# Designing a minibinder for (S)-1-phenylethanol dehydrogenase

The target is bacterial (S)-1-phenylethanol dehydrogenase.

Target sequence: MTVLKPSHEGRVALVTGAARGIGQAIALKLAGHGAKLVLWDMDESQETAGMIEGANLIVTGDVSSAADWERIDREVQERFGGTDIVVNNAGMGSPKPIDELDIELWRKTFSINLDAHFLSAKQFVPQMRAKGWGRFVNISSNSIGLAIPGMSHYMASKMGVIGFVRGLANDVAASGITVNAVLPSITNTRLTQDMPEEEKRRTWETQAIKRFAEPSDIAGAICFLTSEDASFITGQALPVDGGQYKIS

Starting binder sequence: MKIKVWRIFQEMAKEIRKEAKKDGISEKEVEQLLFQMDTIILFYAEDGGTIDEVKRLFRYMLREKFKDPDSVDNIMLVADIAQEELEKEES

Folding the sequences together gives this model.
Amino acid sequence: MTVLKPSHEGRVALVTGAARGIGQAIALKLAGHGAKLVLWDMDESQETAGMIEGANLIVTGDVSSAADWERIDREVQERFGGTDIVVNNAGMGSPKPIDELDIELWRKTFSINLDAHFLSAKQFVPQMRAKGWGRFVNISSNSIGLAIPGMSHYMASKMGVIGFVRGLANDVAASGITVNAVLPSITNTRLTQDMPEEEKRRTWETQAIKRFAEPSDIAGAICFLTSEDASFITGQALPVDGGQYKIS
Amino acid sequence: MKIKVWRIFQEMAKEIRKEAKKDGISEKEVEQLLFQMDTIILFYAEDGGTIDEVKRLFRYMLREKFKDPDSVDNIMLVADIAQEELEKEES
Repeated sequence: MTVLKPSHEGRVALVTGAARGIGQAIALKLAGHGAKLVLWDMDESQETAGMIEGANLIVTGDVSSAADWERIDREVQERFGGTDIVVNNAGMGSPKPIDELDIELWRKTFSINLDAHFLSAKQFVPQMRAKGWGRFVNISSNSIGLAIPGMSHYMASKMGVIGFVRGLANDVAASGITVNAVLPSITNTRLTQDMPEEEKRRTWETQAIKRFAEPSDIAGAICFLTSEDASFITGQALPVDGGQYKIS
Repeated sequence: MKIKVWRIFQEMAKEIRKEAKKDGISEKEVEQLLFQMDTIILFYAEDGGTIDEVKRLFRYMLREKFKDPDSVDNIMLVADIAQEELEKEES
């Protein structure tokens, strides 16, 4: 029996928000499939790096800073020769009703949740074109389809991710670059684990799969979308939410 | 945000159900409200938000749901009492 090669062998993957949660799970999954990892967070990603046996590079920076993207690209080029896969996972989303939402929180939310995705494309599309291969996966949210108060800034930014994915996909498809969004549901954390059982069941009752997503459930979809097998999937938004929000 | 937020919320949920019966709010509507509130707690927790920030948004939501302002005040009083008791336990 022939053992298959690791699907991401030889690829360099940059993951934002890599220090914990979904970003950590994505980094671990891609590393387990042979990728070299760039671990980006505002905080240090030492724990995530320690869980990876393969090559990795820890970077810190603000995803909303164009200068930080330029600096980090130079670091990655020096260490690994370039970037093949970008997973834009860093995000923020504190609820605020329209009566109390100010322009500063609005702009901050957009700068992190959407502008950062644009900055990543500006930085990495040229080198991906030169290779004739690349992958962007941008994290949106299934909450755009839910009736949650206080979310106008968050939903606007996360819908903007889907719009950006569609537009960017068209610009880069001829160069072997795919661009997709993933829409996670609430994922299992320490806080969700300690929810009373009634509250847990209420949260996932409208899902077909009656449990919280694990970070690894999200990471599996990312791993597929960043593989060679996903070469004909671009411009798409994929809910990974146990069937809670059906958009197609 | 601390895991003890769920104790505060459970006390609020009991009062919400009591006040909803008086106000004629259906059990289905109450379950949707509680789902929204659960979700909001989780969003604030992800961003490092505080119980006070959560309570401010909850007051806003309750004012939108309940016509009687006394119902909102009763629910928020229950939250304030529960929070105070938890803070005493931590001192």

Every structure and outcome here reflects a computer prediction of the interface, not a laboratory measurement.

## The target loops around Pro95 and Pro149

What does L57M, in the binder's third helix, do to the starting design?

Result: Predicted binding is stronger, and this mutant becomes the running best. Leucine lies against target Pro95 and Pro97, whereas methionine spans Pro97 and Pro149. Its flexible, nonpolar chain may bridge the two loops better, although binder Ile40 loses touch with target Ile148.

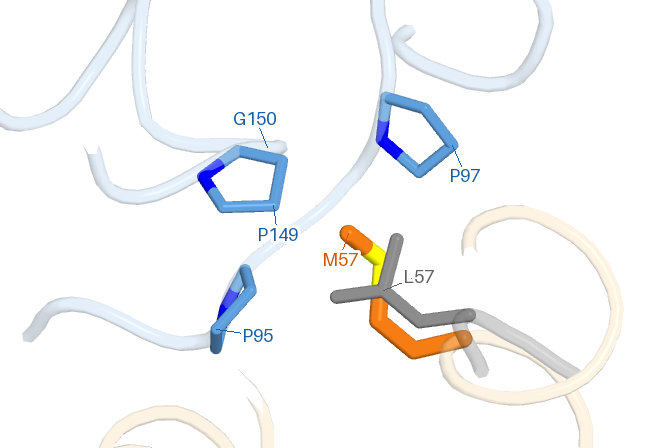
L57M beside target Pro95, Pro97 and Pro149, with the old side chain gray, the new one orange and target residues blue. Dashes in these pictures mark polar contacts in a single prediction; a bond that most other predictions lack is treated as absent in the text.

What happens with one swap in each helix: F9L, D47S and M61F?

Result: Predicted binding is weaker, so the swaps are dropped. Binder Asp47 hydrogen-bonds to target Gly93 and Ser94, but the shorter serine merely touches Ser94. That is a plausible cause, though Leu9 also nearly loses target Glu199. Phe61 stays on target Pro149.

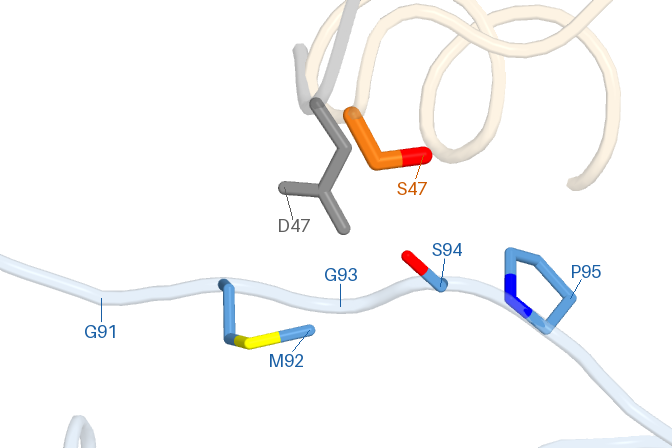
D47S with target Met92, Gly93 and Ser94.

## The binder's first helix

How does the running best respond to I3L and Q10M?

Result: Predicted binding is about the same, and neither swap is kept. Position 3 gives up target Arg190 and only grazes Asp194, while position 10 adds target Glu199 to its Pro196 contact. These shifts may cancel or simply matter little.

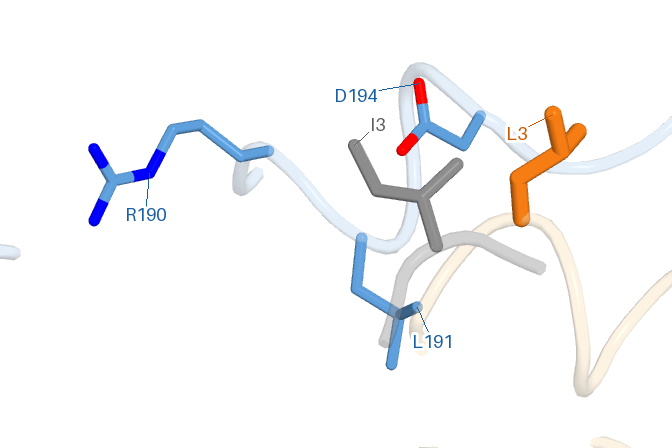
I3L near target Arg190, Leu191 and Asp194.

What about W6M, F9R and L34E?

Result: This mutant has much weaker predicted binding and is discarded. Binder Trp6 covers target Leu191, Asp194, Met195 and Pro196 and hydrogen-bonds to the Leu191 backbone; methionine retains only Met195. Arg9 and Glu34 gain salt bridges to target Glu199 and Arg202, respectively, but binder Arg17 and Glu31 lose theirs. Removing the broad ring probably contributes.

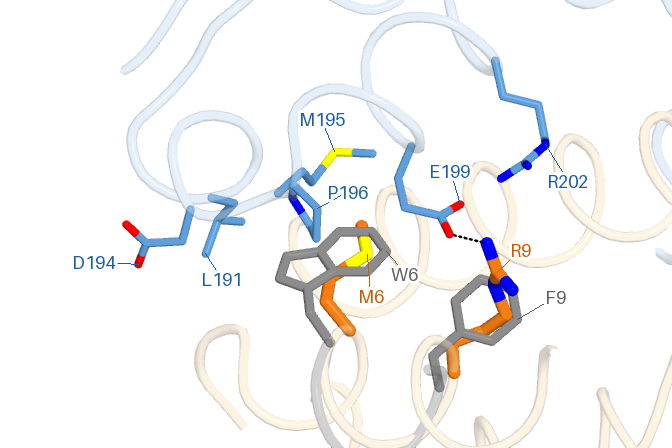
W6M and F9R with target Leu191, Met195, Pro196, Glu199 and Arg202.

What follows from pairing I3R with V5W?

Result: Predicted binding hardly changes, and the running best stands. Arg3 forms a salt bridge with target Asp194, while Trp5 finds no lasting partner. Binder Trp6 trades target Leu191 for Glu199, suggesting that its hydrogen bond to Leu191 is dispensable.

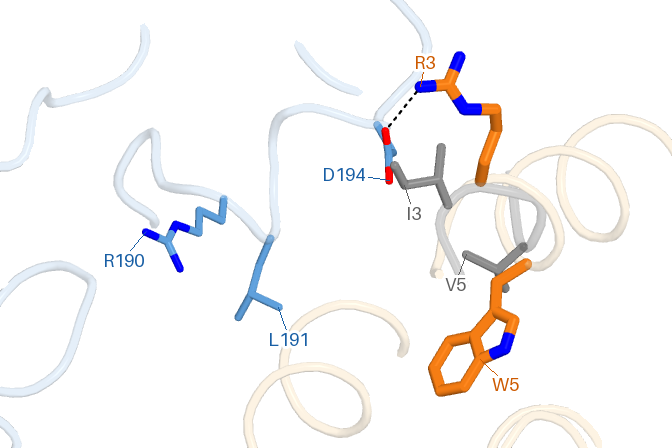
I3R and V5W near target Arg190, Leu191 and Asp194.

## The binder's second helix and its neighbor

What do T39I and D47N do in the second helix?

Result: Together they make predicted binding stronger, and both join L57M in the running best. Thr39 touches only target Ile148; the more hydrophobic isoleucine also reaches Ile186 and Thr203. Asn47 keeps the hydrogen bond to the target Gly93 backbone but loses those to Ser94. Fuller nonpolar packing, less charge against the loop, or both could explain the gain.

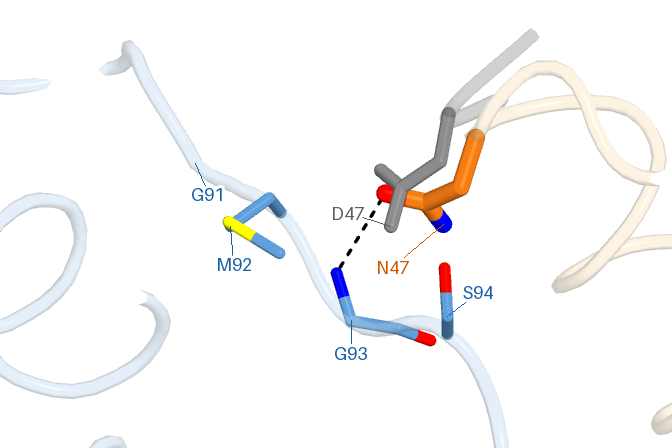
D47N beside target Met92, Gly93 and Ser94.

Back in the first helix, how does Q10Y fare?

Result: Predicted binding stays about level, so Gln10 remains. Glutamine rests on target Pro196, whereas tyrosine makes no consistent contact. The salt bridge from binder Arg56 to target Glu100 also disappears, so neither interaction seems essential.

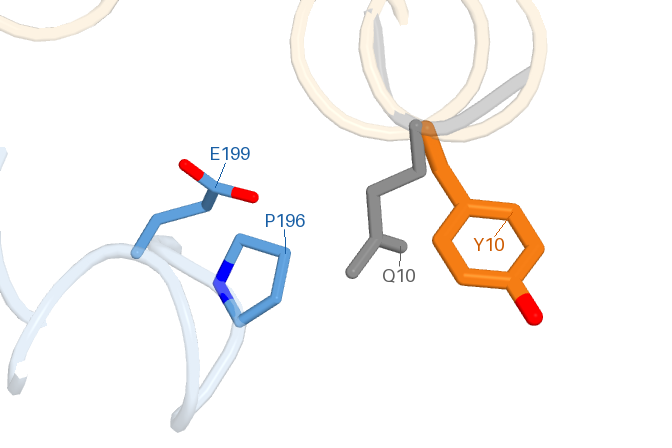
Q10Y near target Pro196 and Glu199.

Does shortening a side chain with I3V matter?

Result: There is no appreciable change in predicted binding, and Ile3 stays. Both side chains touch target Asp194, so the extra carbon apparently adds little.

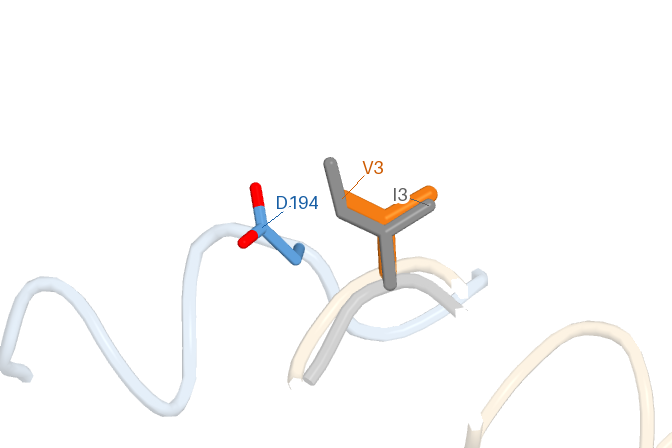
I3V beside target Asp194.

What if I3V comes with L42K and E46D?

Result: The combination gives weaker predicted binding and is set aside. Leu42 sits against hydrophobic target Ile186 and Met195; lysine brings a charge there and exchanges Met195 for Thr192. Shortening Glu46 removes its contact with target Leu191. Since I3V alone is neutral, these two swaps are the likelier causes.

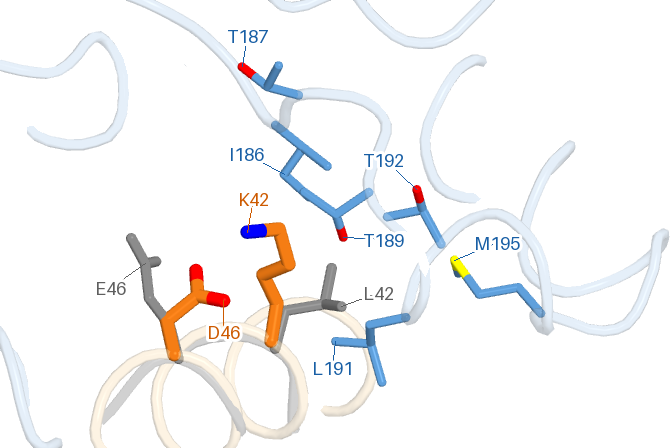
L42K and E46D with target Ile186, Leu191, Thr192 and Met195.

How does a mutant carrying D38H, F43W and E46T compare?

Result: Predicted binding is much weaker, and nothing carries forward. In the running best, Asp38 pairs with target Arg202, Phe43 nestles among target Pro95, Met151 and Tyr154, and Glu46 touches target Leu191. The mutant cannot be placed reliably on the target, so its contacts offer no explanation.

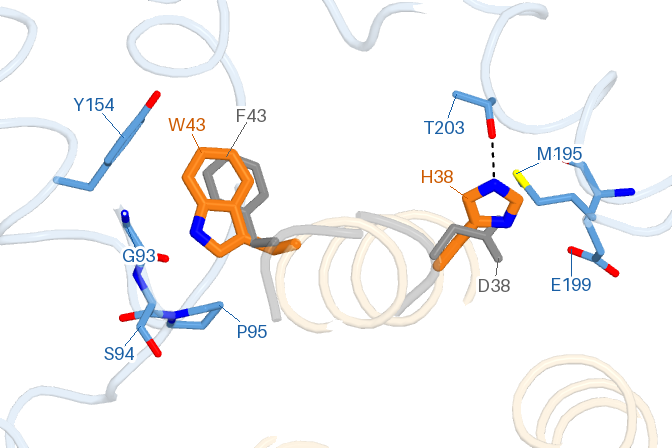
F43W and D38H with target Pro95, Tyr154, Glu199 and Thr203.

What comes of Q36F together with L42Q?

Result: Much weaker predicted binding rules this pair out. Phe36 lies along target Ala147, Ile148 and Pro149 but cannot make glutamine's hydrogen bond to the Ala147 backbone. Gln42 puts a polar amide against target Ile186 and loses Met195. Either mismatch could be costly.

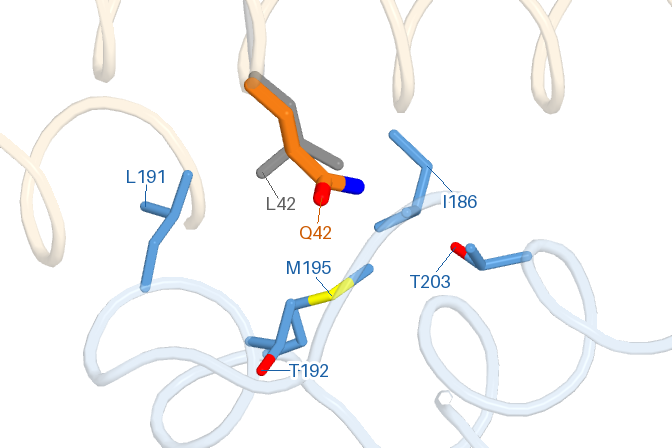
L42Q among target Ile186, Leu191 and Met195.

Where do D38Q, I40Y and Y44L lead?

Result: Predicted binding is far weaker, leaving the running best unchanged. Gln38 replaces a salt bridge with hydrogen bonds to target Glu199, Arg202 and Thr203. Tyr40 adds bulk against the same partners, target Pro95 and Ile148, and Leu44 loses tyrosine's hydrogen bond to the Pro95 backbone. Crowding or that lost bond may outweigh the new interactions.

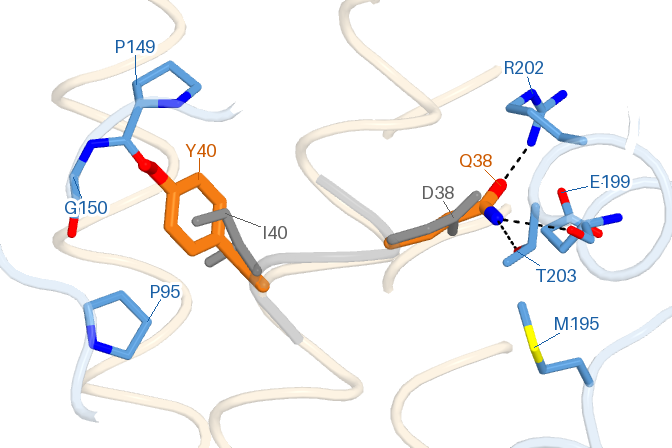
D38Q and I40Y with target Pro95, Glu199, Arg202 and Thr203.

## The target loop at Ala147 and Ile148

What is the effect of F35I, Q36E and Y44F?

Result: The mutant shows weaker predicted binding and is not kept. Phe35 spans target Ile148, Arg202 and Thr203, while isoleucine reaches only Arg202. Glu36 and Phe44 lack the donor groups that bond to the backbone of target Ala147 and Pro95, respectively. Any of these losses might matter.

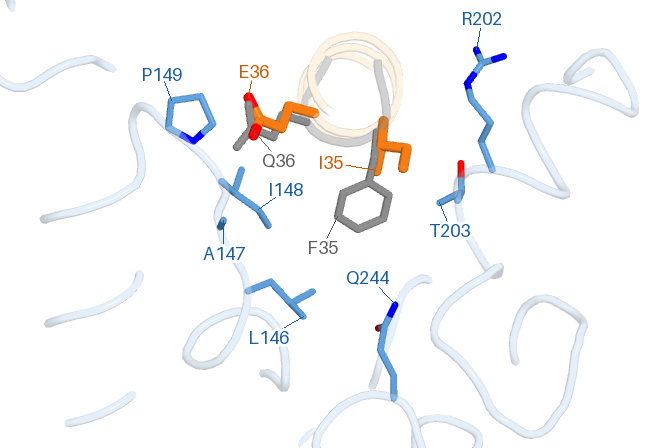
F35I and Q36E with target Ala147, Ile148, Pro149 and Arg202.

And if the swaps are F35L, Q36L and R56K?

Result: Again predicted binding is weaker, and the running best holds. Leu35 misses target Ile148, Leu36 touches it but forfeits the bond to Ala147, and Lys56 no longer engages target Glu100. Every replacement of binder Gln36 loses that backbone bond and fares worse, though always alongside other swaps.

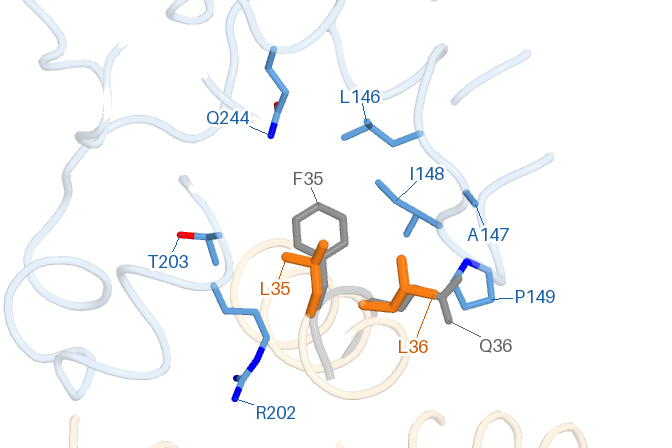
F35L and Q36L with target Ala147, Ile148, Pro149 and Thr203.

## The target surfaces at Gly93, Tyr154 and Glu199

How do F9H and N47M affect the design?

Result: They leave predicted binding weaker and are dropped. His9 gains a hydrogen bond to target Glu199, but Met47 keeps only target Met92, losing Gly93 and Ser94. As with serine here, the missing bond to the Gly93 backbone is a reasonable suspect.

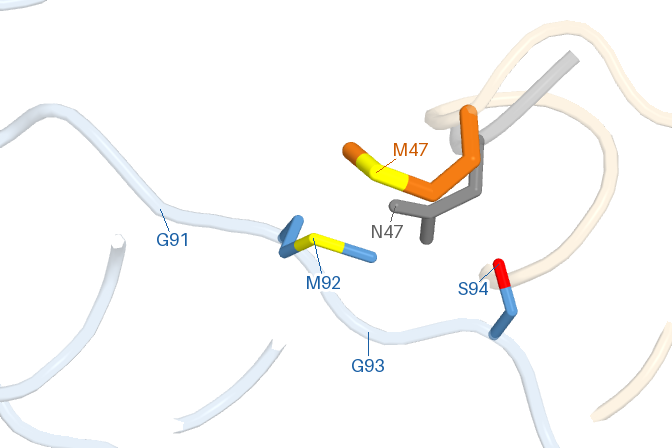
N47M beside target Met92, Gly93 and Ser94.

What does the trio I3Y, F9Y and F43N do?

Result: Predicted binding comes out weaker, so none is retained. The tyrosines preserve the existing contacts with target Asp194 and Glu199. Asn43 still touches target Pro95 and Met151 but loses Tyr154, suggesting that a small amide fills this largely nonpolar site less well than a ring.

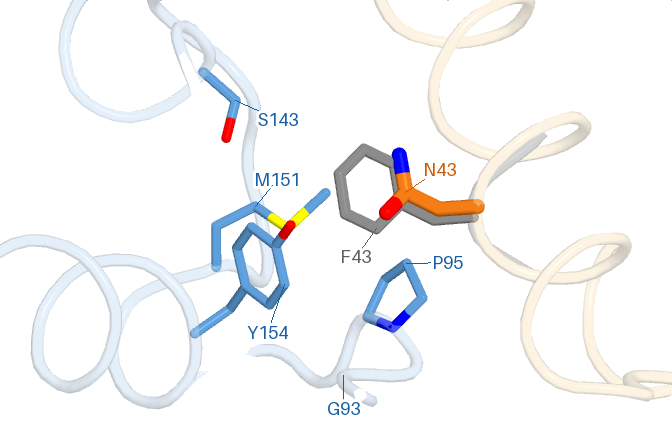
F43N among target Pro95, Met151 and Tyr154.

What happens when K2S, A13I and D38N are combined?

Result: Predicted binding is stronger, and all three enter the running best. Position 2 moves from touching target Leu191 to hydrogen-bonding with Asp194, while Ile13 just brushes target Glu199. Asn38 gives up the salt bridge to target Arg202 but hydrogen-bonds to Glu199 and Thr203. Relieving repulsion between binder Asp38 and target Glu199 may help, although no swap is tested alone.

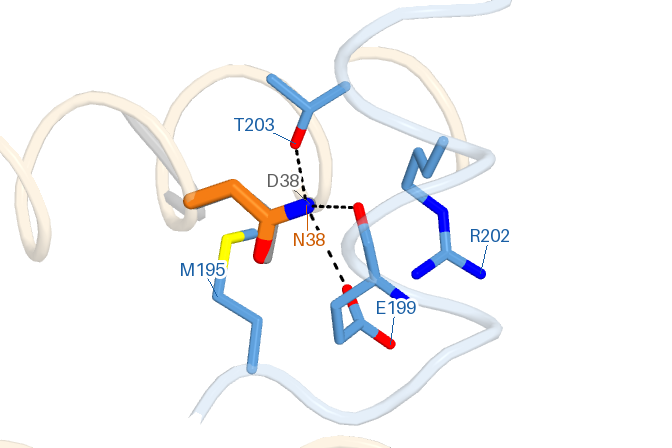
D38N with target Glu199, Arg202 and Thr203.

## The interface as a whole

The overall best design carries K2S, A13I, D38N, T39I, D47N and L57M. Its predicted binding is much stronger than the starting design's, and its interface is modelled with confidence.

Final binder sequence: MSIKVWRIFQEMIKEIRKEAKKDGISEKEVEQLLFQMNIIILFYAENGGTIDEVKRMFRYMLREKFKDPDSVDNIMLVADIAQEELEKEES

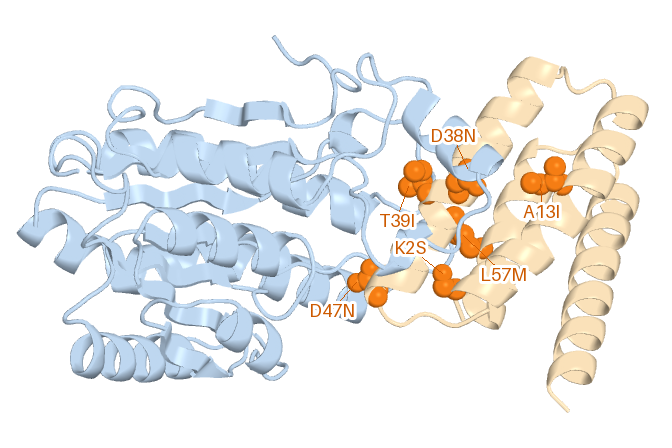
The final complex, with the target pale blue, the binder pale orange and side chains that differ from the start as orange spheres.

The predictions favor a hydrophobic center on the binder's second helix: Phe35 on target Ile148, Ile39 between Ile148 and Ile186, Leu42 against Ile186 and Met195, and Phe43 among Pro95, Met151 and Tyr154. On the flanks, they favor broad Trp6 over target Met195 and Pro196, and flexible Met57 between target Pro97 and Pro149. Only L57M shows a gain in isolation.

Around that center, the favored side chains are neutral hydrogen-bond donors that reach the target backbone: binder Gln36 to Ala147, Asn38 to Glu199, Tyr44 to Pro95 and Asn47 to Gly93. Binder positions 3 and 10 appear tolerant.

Judging from combined swaps, the predictions disfavor replacing the aromatic rings at 6, 35 and 43, placing a polar or charged group at 42, and sacrificing the backbone hydrogen bonds made by 36, 44 and 47.